# A minibinder at the surface of a PPOX class oxidoreductase

The surface covered by this 70-residue minibinder combines a nonpolar patch, a lysine-bearing loop with accessible backbone, and a rim of arginine, tyrosine and glutamine side chains. It belongs to a TIGR03668 family PPOX class F420-dependent oxidoreductase from Actinomycetota, and the sequence shown may be just one domain of that protein.

Target sequence: MDEERWDAEALELARVARLATVGVDGAPALVPICFAVVDGWVGGAVDHKPKRTGQLRRLDDMDTTGTATVLVDHYDDDDWSQLWWVRIRGRAVVHRERDEEAEAVLAALAAKYAQYRTHPPAGAVYRVAMDEVRSWRATTGA

Starting binder: MLTPEEATKEFFEIVASSKGKEDLAEKLKDTEVLRTLKAALNDDDYEFESEDAYVMIFATIDQLEELGLI

Co-folded model of the target and the binder:
């Protein structure tokens, strides 16, 4: 374990990330997601609670390109010493069947979010490998 | 009463006017907005209009509740 592992801890605590994908048209799609880290992958799921208009774009993009980028950040208008971001880029995998890796993501999501414990997502599970992790944080002034 | 769609709109108006988690929590606790959204989140048959709204609403409420602010 490295000296601080601050970016790993930040990913455990953060509740929302931004998922970026690119399809065959070259235009990026960017959506907020809930997520959990499992065994070096960022995992999320498609849910039945929201209307699904446009939701399949990210699954199709990941199937087509095999890659995605995830950004997690924190902005605090009252204290800029608390600013940070973590960017993950890597291989993307879509699980349309409940295999062992998909079940691990769902378990991690349920551990992290009360909503997912009571209303588990019913759709596909997707994972983004933490192949490239870049991060930055402000130093505390206090 | 307040529909889930109206509560969603008001929720984001409150978020936009808030300075940090404590201020947001104070404005949300014991409100019809919060009660309506928690009911909508728990209703298996209710579909939020967008994934963006759904994710932001439940992640925010989860965080405030875990912090004991609401």
């Amino acid at each position: 374990m490295d000296e601080e592992r601050w970016d790993a801890e930040a990913l455990e605590l953060a509740r929302v990330a931004r998922l970026a994908t690119v399809g065959v048209d070259g235009a990026p799609a960017l959506v907020p997601i809930c997520f959990a880290v499992v065994d070096g992958w960022v995992g999320g799921a498609v849910d039945h609670k929201p209307k699904r208009t446009g939701q399949l774009r990210r699954l199709d993009d990941m199937d087509t390109t095999g890659t995605a980028t995830v950004l997690v950040d924190h902005y605090d208008d009252d204290d800029w010493s608390q600013l940070w971001w973590v960017r993950i880029r890597g291989r993307a995998v879509v699980h349309r069947e409940r295999d062992e890796e998909a079940e691990a993501v769902l378990a991690a999501l349920a551990a992290k979010y009360a909503q997912y414990r009571t209303h588990p997502p019913a759709g596909a599970v997707y994972r983004v490998a933490m192949d490239e992790v870049r991060s930055w944080r402000a130093t505390t002034g206090a | 009463m307040l529909t889930p769609e109206e509560a969603t709109k008001e929720f984001f108006e409150i978020v936009a006017s808030s300075k940090g988690k404590e201020d947001l929590a104070e404005k949300l606790k014991d409100t019809e907005v919060l009660r309506t959204l928690k009911a909508a989140l728990n209703d298996d048959d209710y579909e939020f209009e967008s994934e963006d709204a759904y994710v932001m609403i439940f992640a925010t409420i989860d965080q405030l509740e875990e912090l004991g602010l609401i």

The binder's fourth helix lies across target V16, P32, I33 and C34. Its third helix ends beside target Q115 and H119, and the connecting loop follows target K49, P50 and K51.

All structures and binding outcomes here come from computational prediction, not measurement. Each variant is compared with the parent sequence, meaning the best design up to that point.

## E49V

For binding to the target, E49V is predicted to be detrimental. In the parent sequence, binder E49 sits in the connecting loop, resting against target K51 and forming a salt bridge with it. Valine cannot pair with that charge, which may explain the loss, although the variant has no reliably modelled pose. E49 stays.

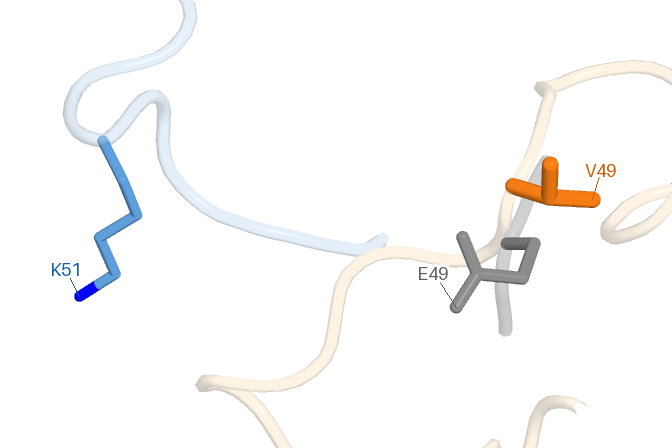
E49V beside target K51, with the old side chain in gray, the new one in orange and target residues in blue. Dashes in these pictures mark polar contacts in a single prediction; the discussion ignores those that don't recur across predictions.

## L41Q

The computed verdict on L41Q is that it strongly destabilizes binding. Binder L41, in helix 3, lies against target Q115 and hydrogen-bonds to it through the backbone. Glutamine offers the same backbone, so the likely cost is leucine's nonpolar packing or its support of the helix. The variant cannot be placed with confidence, and leucine is kept.

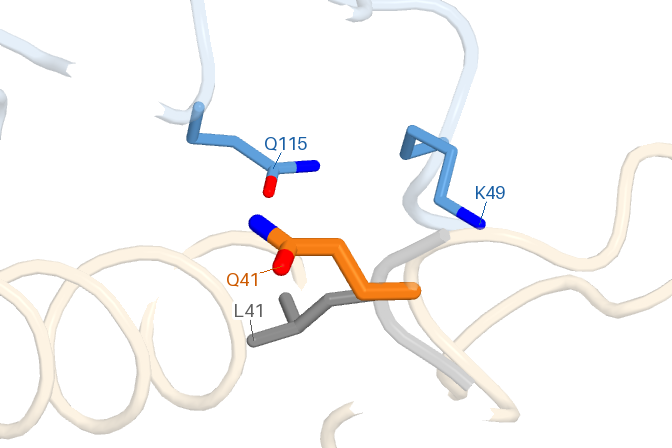
L41Q laid onto the parent's pose, with target K49 and Q115.

## D62Y

The D62Y variant loses predicted binding strength against the parent sequence. Binder D62, in helix 4, forms a salt bridge with target R15. Tyrosine removes the charge and adds a large ring, and without a dependable pose this variant alone cannot separate the two effects. It is set aside.

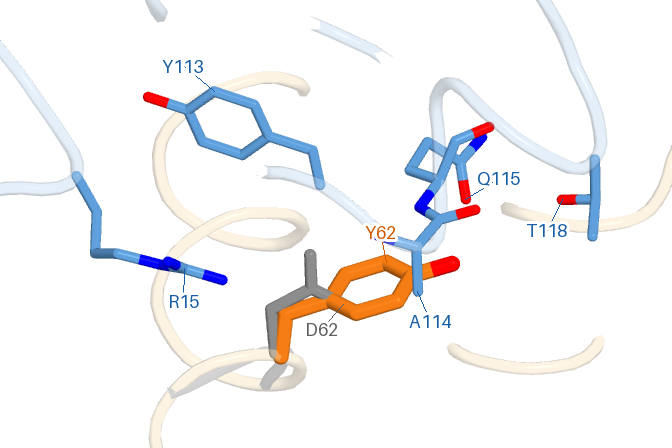
D62Y laid onto the parent's pose, near target R15, Y113 and Q115.

## K19R

K19R is beneficial for modelled binding. Lysine at this binder loop position only grazes target D78, whereas arginine forms a salt bridge with target D77. Its longer reach and broad guanidinium group plausibly suit this acidic target loop. K19R enters the parent sequence.

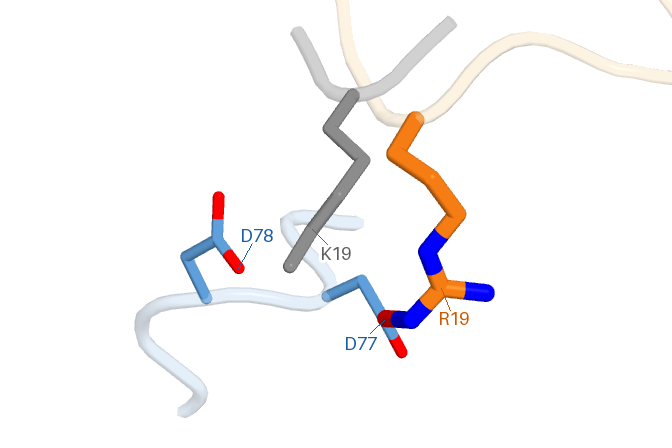
K19R with target D77 and D78.

## E66R

For E66R, the prediction is a roughly neutral effect on binding. Binder E66, in helix 4, forms a salt bridge with target R15. Arginine still lies against R15 but brings a like charge close, and the hydrogen bond from binder Y54 to target D47 disappears. Packing may offset these costs, or the lost bonds may contribute little. E66 is retained.

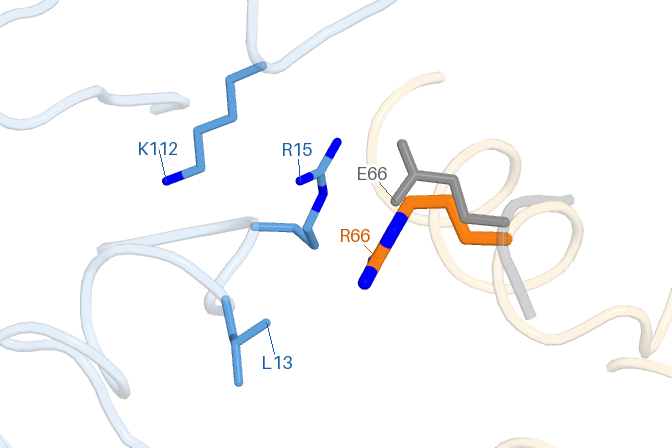
E66R with target L13, R15 and K112.

## L41Q in the K19R background

Made on the current parent sequence, L41Q again loses much of the predicted binding strength. Leucine's contacts with target Q115 give way to an uncertain binding arrangement, so the salt bridge from binder R19 apparently cannot compensate. L41 stays.

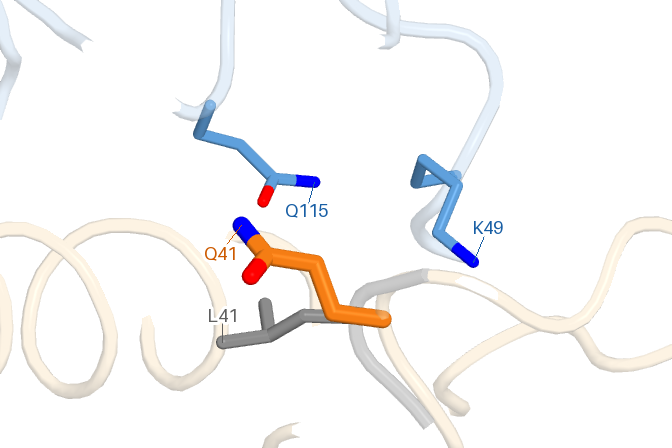
L41Q superimposed on the parent's pose, beside target K49 and Q115.

## D43P

For binding, D43P is computed to be detrimental. Binder D43, in the connecting loop, makes a backbone hydrogen bond to target K49. Proline instead leans on target H119, and neighboring binder D44 loses its hydrogen bond to that histidine. Proline restricts the backbone and may bend the loop unfavorably. The substitution is dropped.

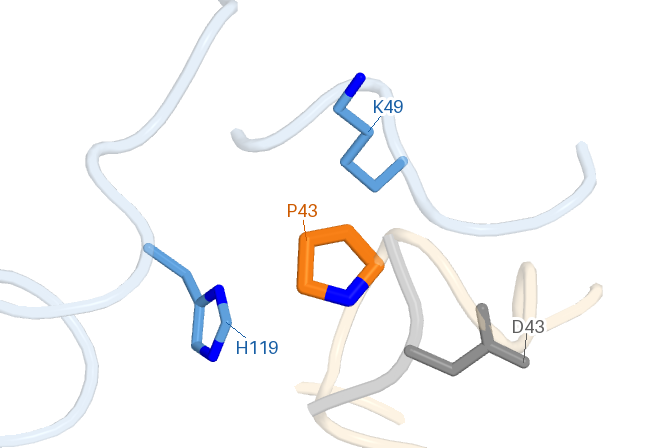
D43P with target K49 and H119, the parent binder laid onto the new pose.

## Y54Q

The modelled verdict on Y54Q is a large destabilization of binding. Binder Y54, in helix 4, nestles among target D47, K49, P50 and Q115, hydrogen-bonding to D47 and Q115. Glutamine can form hydrogen bonds too, but lacks the broad ring that probably fills this site. No trustworthy pose emerges, and tyrosine remains.

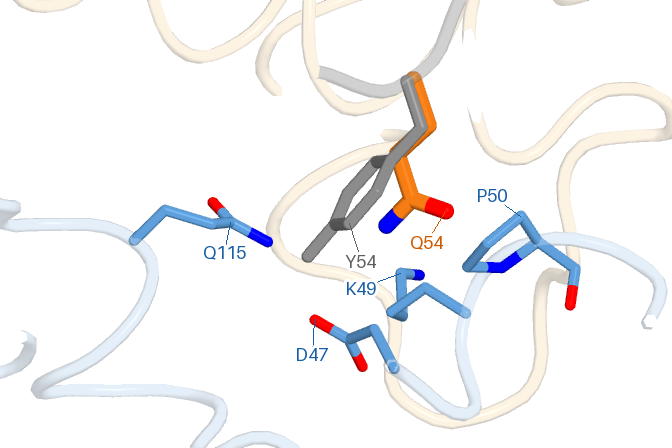
Y54Q laid onto the parent's pose, among target D47, K49, P50 and Q115.

## D52F

The interaction made by the D52F variant is predicted to be weaker than the parent's. Binder D52, in helix 4, touches target P32. Aromatic rings often stack well on proline, but here the complex becomes uncertain. Excess bulk or the missing charge could be responsible, and the contacts do not say which. D52 is kept.

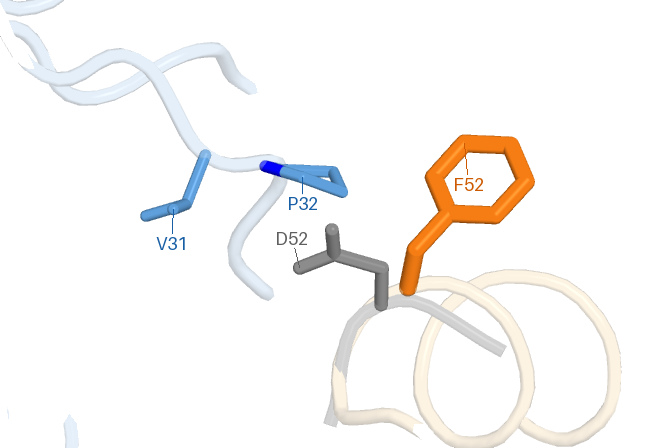
D52F with target V31 and P32.

## D62A

D62A is expected to benefit binding. Alanine gives up the salt bridge to target R15 and simply rests against that residue. Elsewhere, binder R19 adds packing and a backbone-to-backbone hydrogen bond with target D77, and binder E51 meets target V46, while binder Y54 loses its hydrogen bond to target D47.

Since tyrosine also removes the charge yet fares worse, size seems the better explanation: a small residue may let helix 4 settle more comfortably. D62A is carried forward.

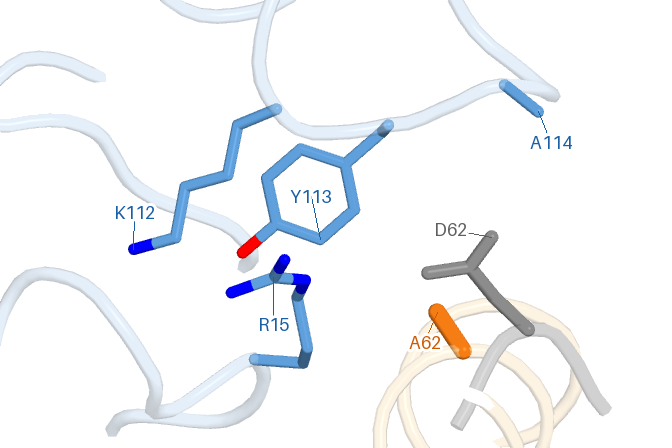
D62A with target R15, K112, Y113 and A114.

## R19E

R19E is judged, by prediction, strongly destabilizing for binding. In the parent sequence, binder R19 now forms salt bridges with target D77 and D78, besides its packing and backbone bond to D77. Glutamate would face these carboxylates with a like charge, making repulsion a reasonable inference, though its pose is unresolved. Arginine stays.

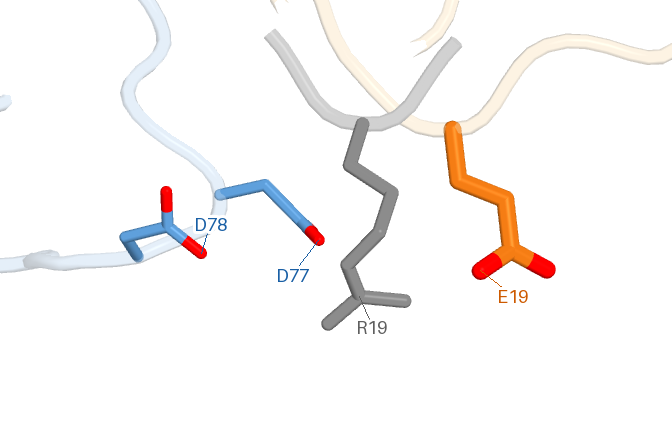
R19E with target D77 and D78.

## Y54K

The Y54K variant falls far below the parent sequence in computed binding strength. Binder Y54 still contacts target D47, K49 and P50, and both touches and hydrogen-bonds to Q115. Lysine might in principle pair with D47, but no convincing complex forms in the model. Together with Y54Q, this suggests that a flexible polar chain cannot replace the ring. Y54 is retained.

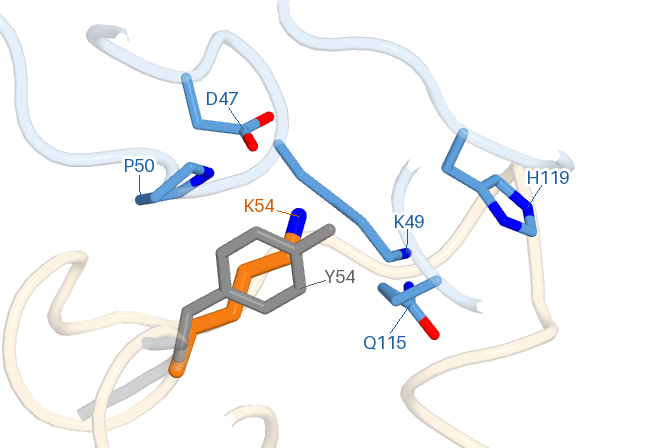
Y54K laid onto the parent's pose, with target D47, K49, P50, Q115 and H119.

## A62I

A62I is highly detrimental to predicted binding. Binder A62 sets only a methyl group against target R15, and with isoleucine the binder has no well-defined placement. As with tyrosine, crowding is the likely cause, which argues that alanine helps by being small more than by being nonpolar. Alanine stays.

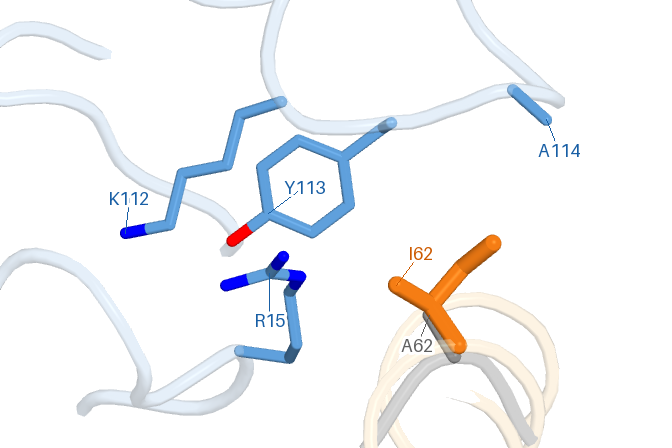
A62I laid onto the parent's pose, with target R15, K112, Y113 and A114.

## F58I

The computed verdict on F58I is that it stabilizes binding. Binder F58, in helix 4, contacts target C34, Y113, Q115 and Y116, and isoleucine keeps all but Y113. Binder N42 gains packing and a backbone hydrogen bond with target H119, and binder F48 gains a backbone pairing with target K49. In exchange, binder R19 loses its backbone bond to target D77, and binder E51 loses its contacts with target V46 and the D47 backbone.

A more compact hydrophobe may seat the connecting loop better, though these mixed changes give no single explanation. F58I joins the parent sequence.

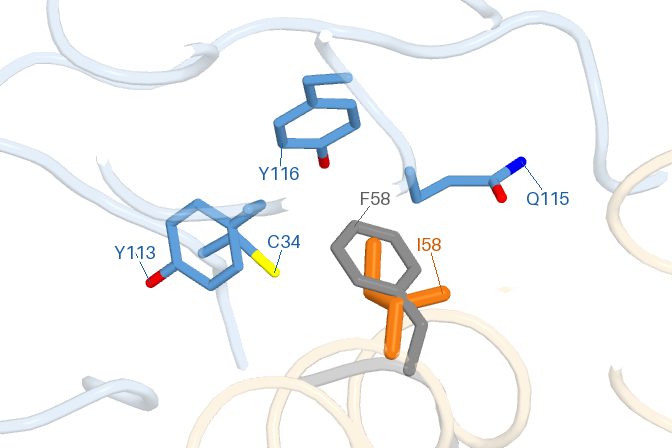
F58I with target C34, Y113, Q115 and Y116.

## I58T

The I58T variant loses a great deal of modelled binding strength. Threonine keeps isoleucine's contacts with target C34 and Q115 but no longer reaches Y116, and new packing of binder Y54 against Q115 does not make up the difference. Both side chains are β-branched, so threonine's smaller size and polar hydroxyl are the probable liabilities. I58 is kept.

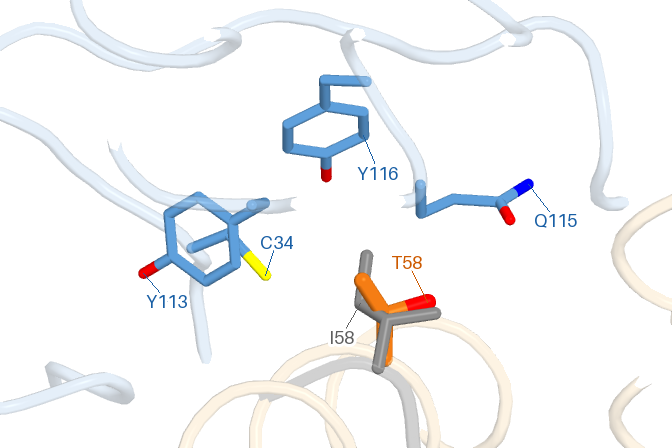
I58T with target C34, Y113, Q115 and Y116.

## V15E

For binding to the target, V15E is predicted to be beneficial. Neither residue at this position in binder helix 1 makes a steady target contact. Nearby, however, binder R19 regains its backbone bond to target D77 and settles against D78, and binder K21 hydrogen-bonds to target H74. Binder N42 loses its contacts with target H119, and binder F48 its backbone bond to target K49.

The effect appears indirect, perhaps a shift in the neighboring binder loop, but the contacts do not establish the cause. V15E is carried forward.

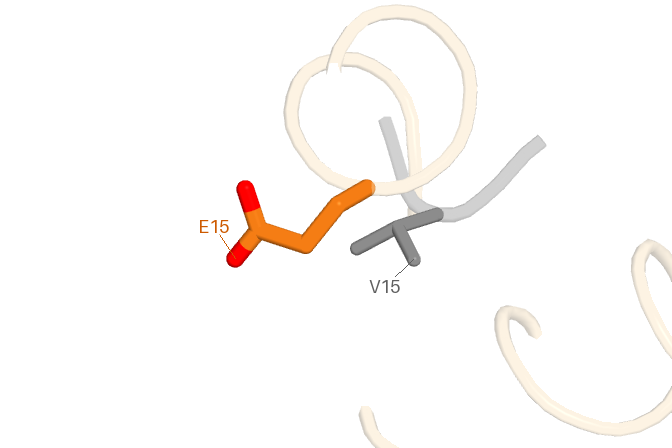
V15E, with no target residue close enough to be drawn.

## D43S

D43S comes out about neutral for computed binding. Serine loses the backbone hydrogen bond to target K49 and only brushes target H119. That bond therefore seems dispensable, and proline's earlier penalty more likely reflects backbone restriction or the disturbance of binder D44. The parent sequence is unchanged.

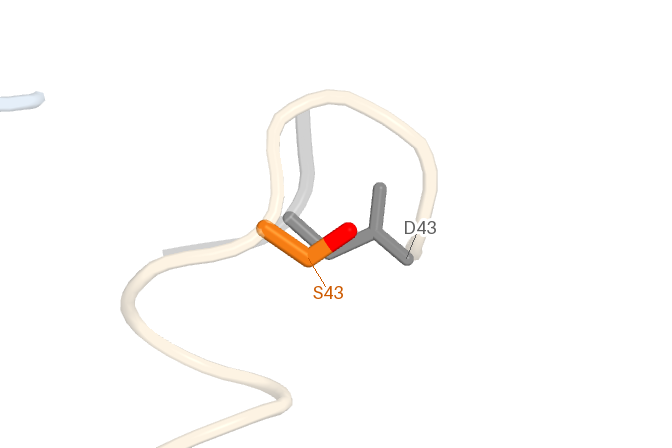
D43S, with no target residue near enough to be shown.

## What the target asks of a binder

The best design carries V15E/K19R/F58I/D62A. Its interface is confidently modelled, and its predicted binding is far better than that of the starting binder.

Final binder: MLTPEEATKEFFEIEASSRGKEDLAEKLKDTEVLRTLKAALNDDDYEFESEDAYVMIIATIAQLEELGLI

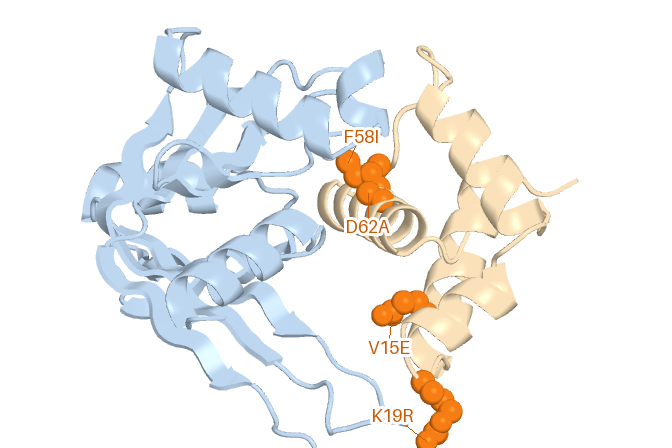
The final complex, with the target in pale blue, the binder in pale orange and the side chains that differ from the start as orange spheres.

At the center of the interface, the predictions favor a tyrosine at binder position 54 against the target's D47 to P50 loop, a leucine at 41 beside target Q115, and a hydrophobe at 58 that spans target C34 and Y116, with isoleucine the best of those tried. Binder position 62 does best with a small alanine against target R15.

Around this center, they favor arginine at binder position 19 facing target D77 and D78, glutamate at 49 facing target K51, and aspartate over phenylalanine at 52. Glutamate at binder position 15 appears to help indirectly, while serine at 43 and arginine at 66 are tolerated. The predictions disfavor the polar replacements tried at binder positions 41, 54 and 58, along with bulk at 62, proline at 43, valine at 49 and a negative charge at 19.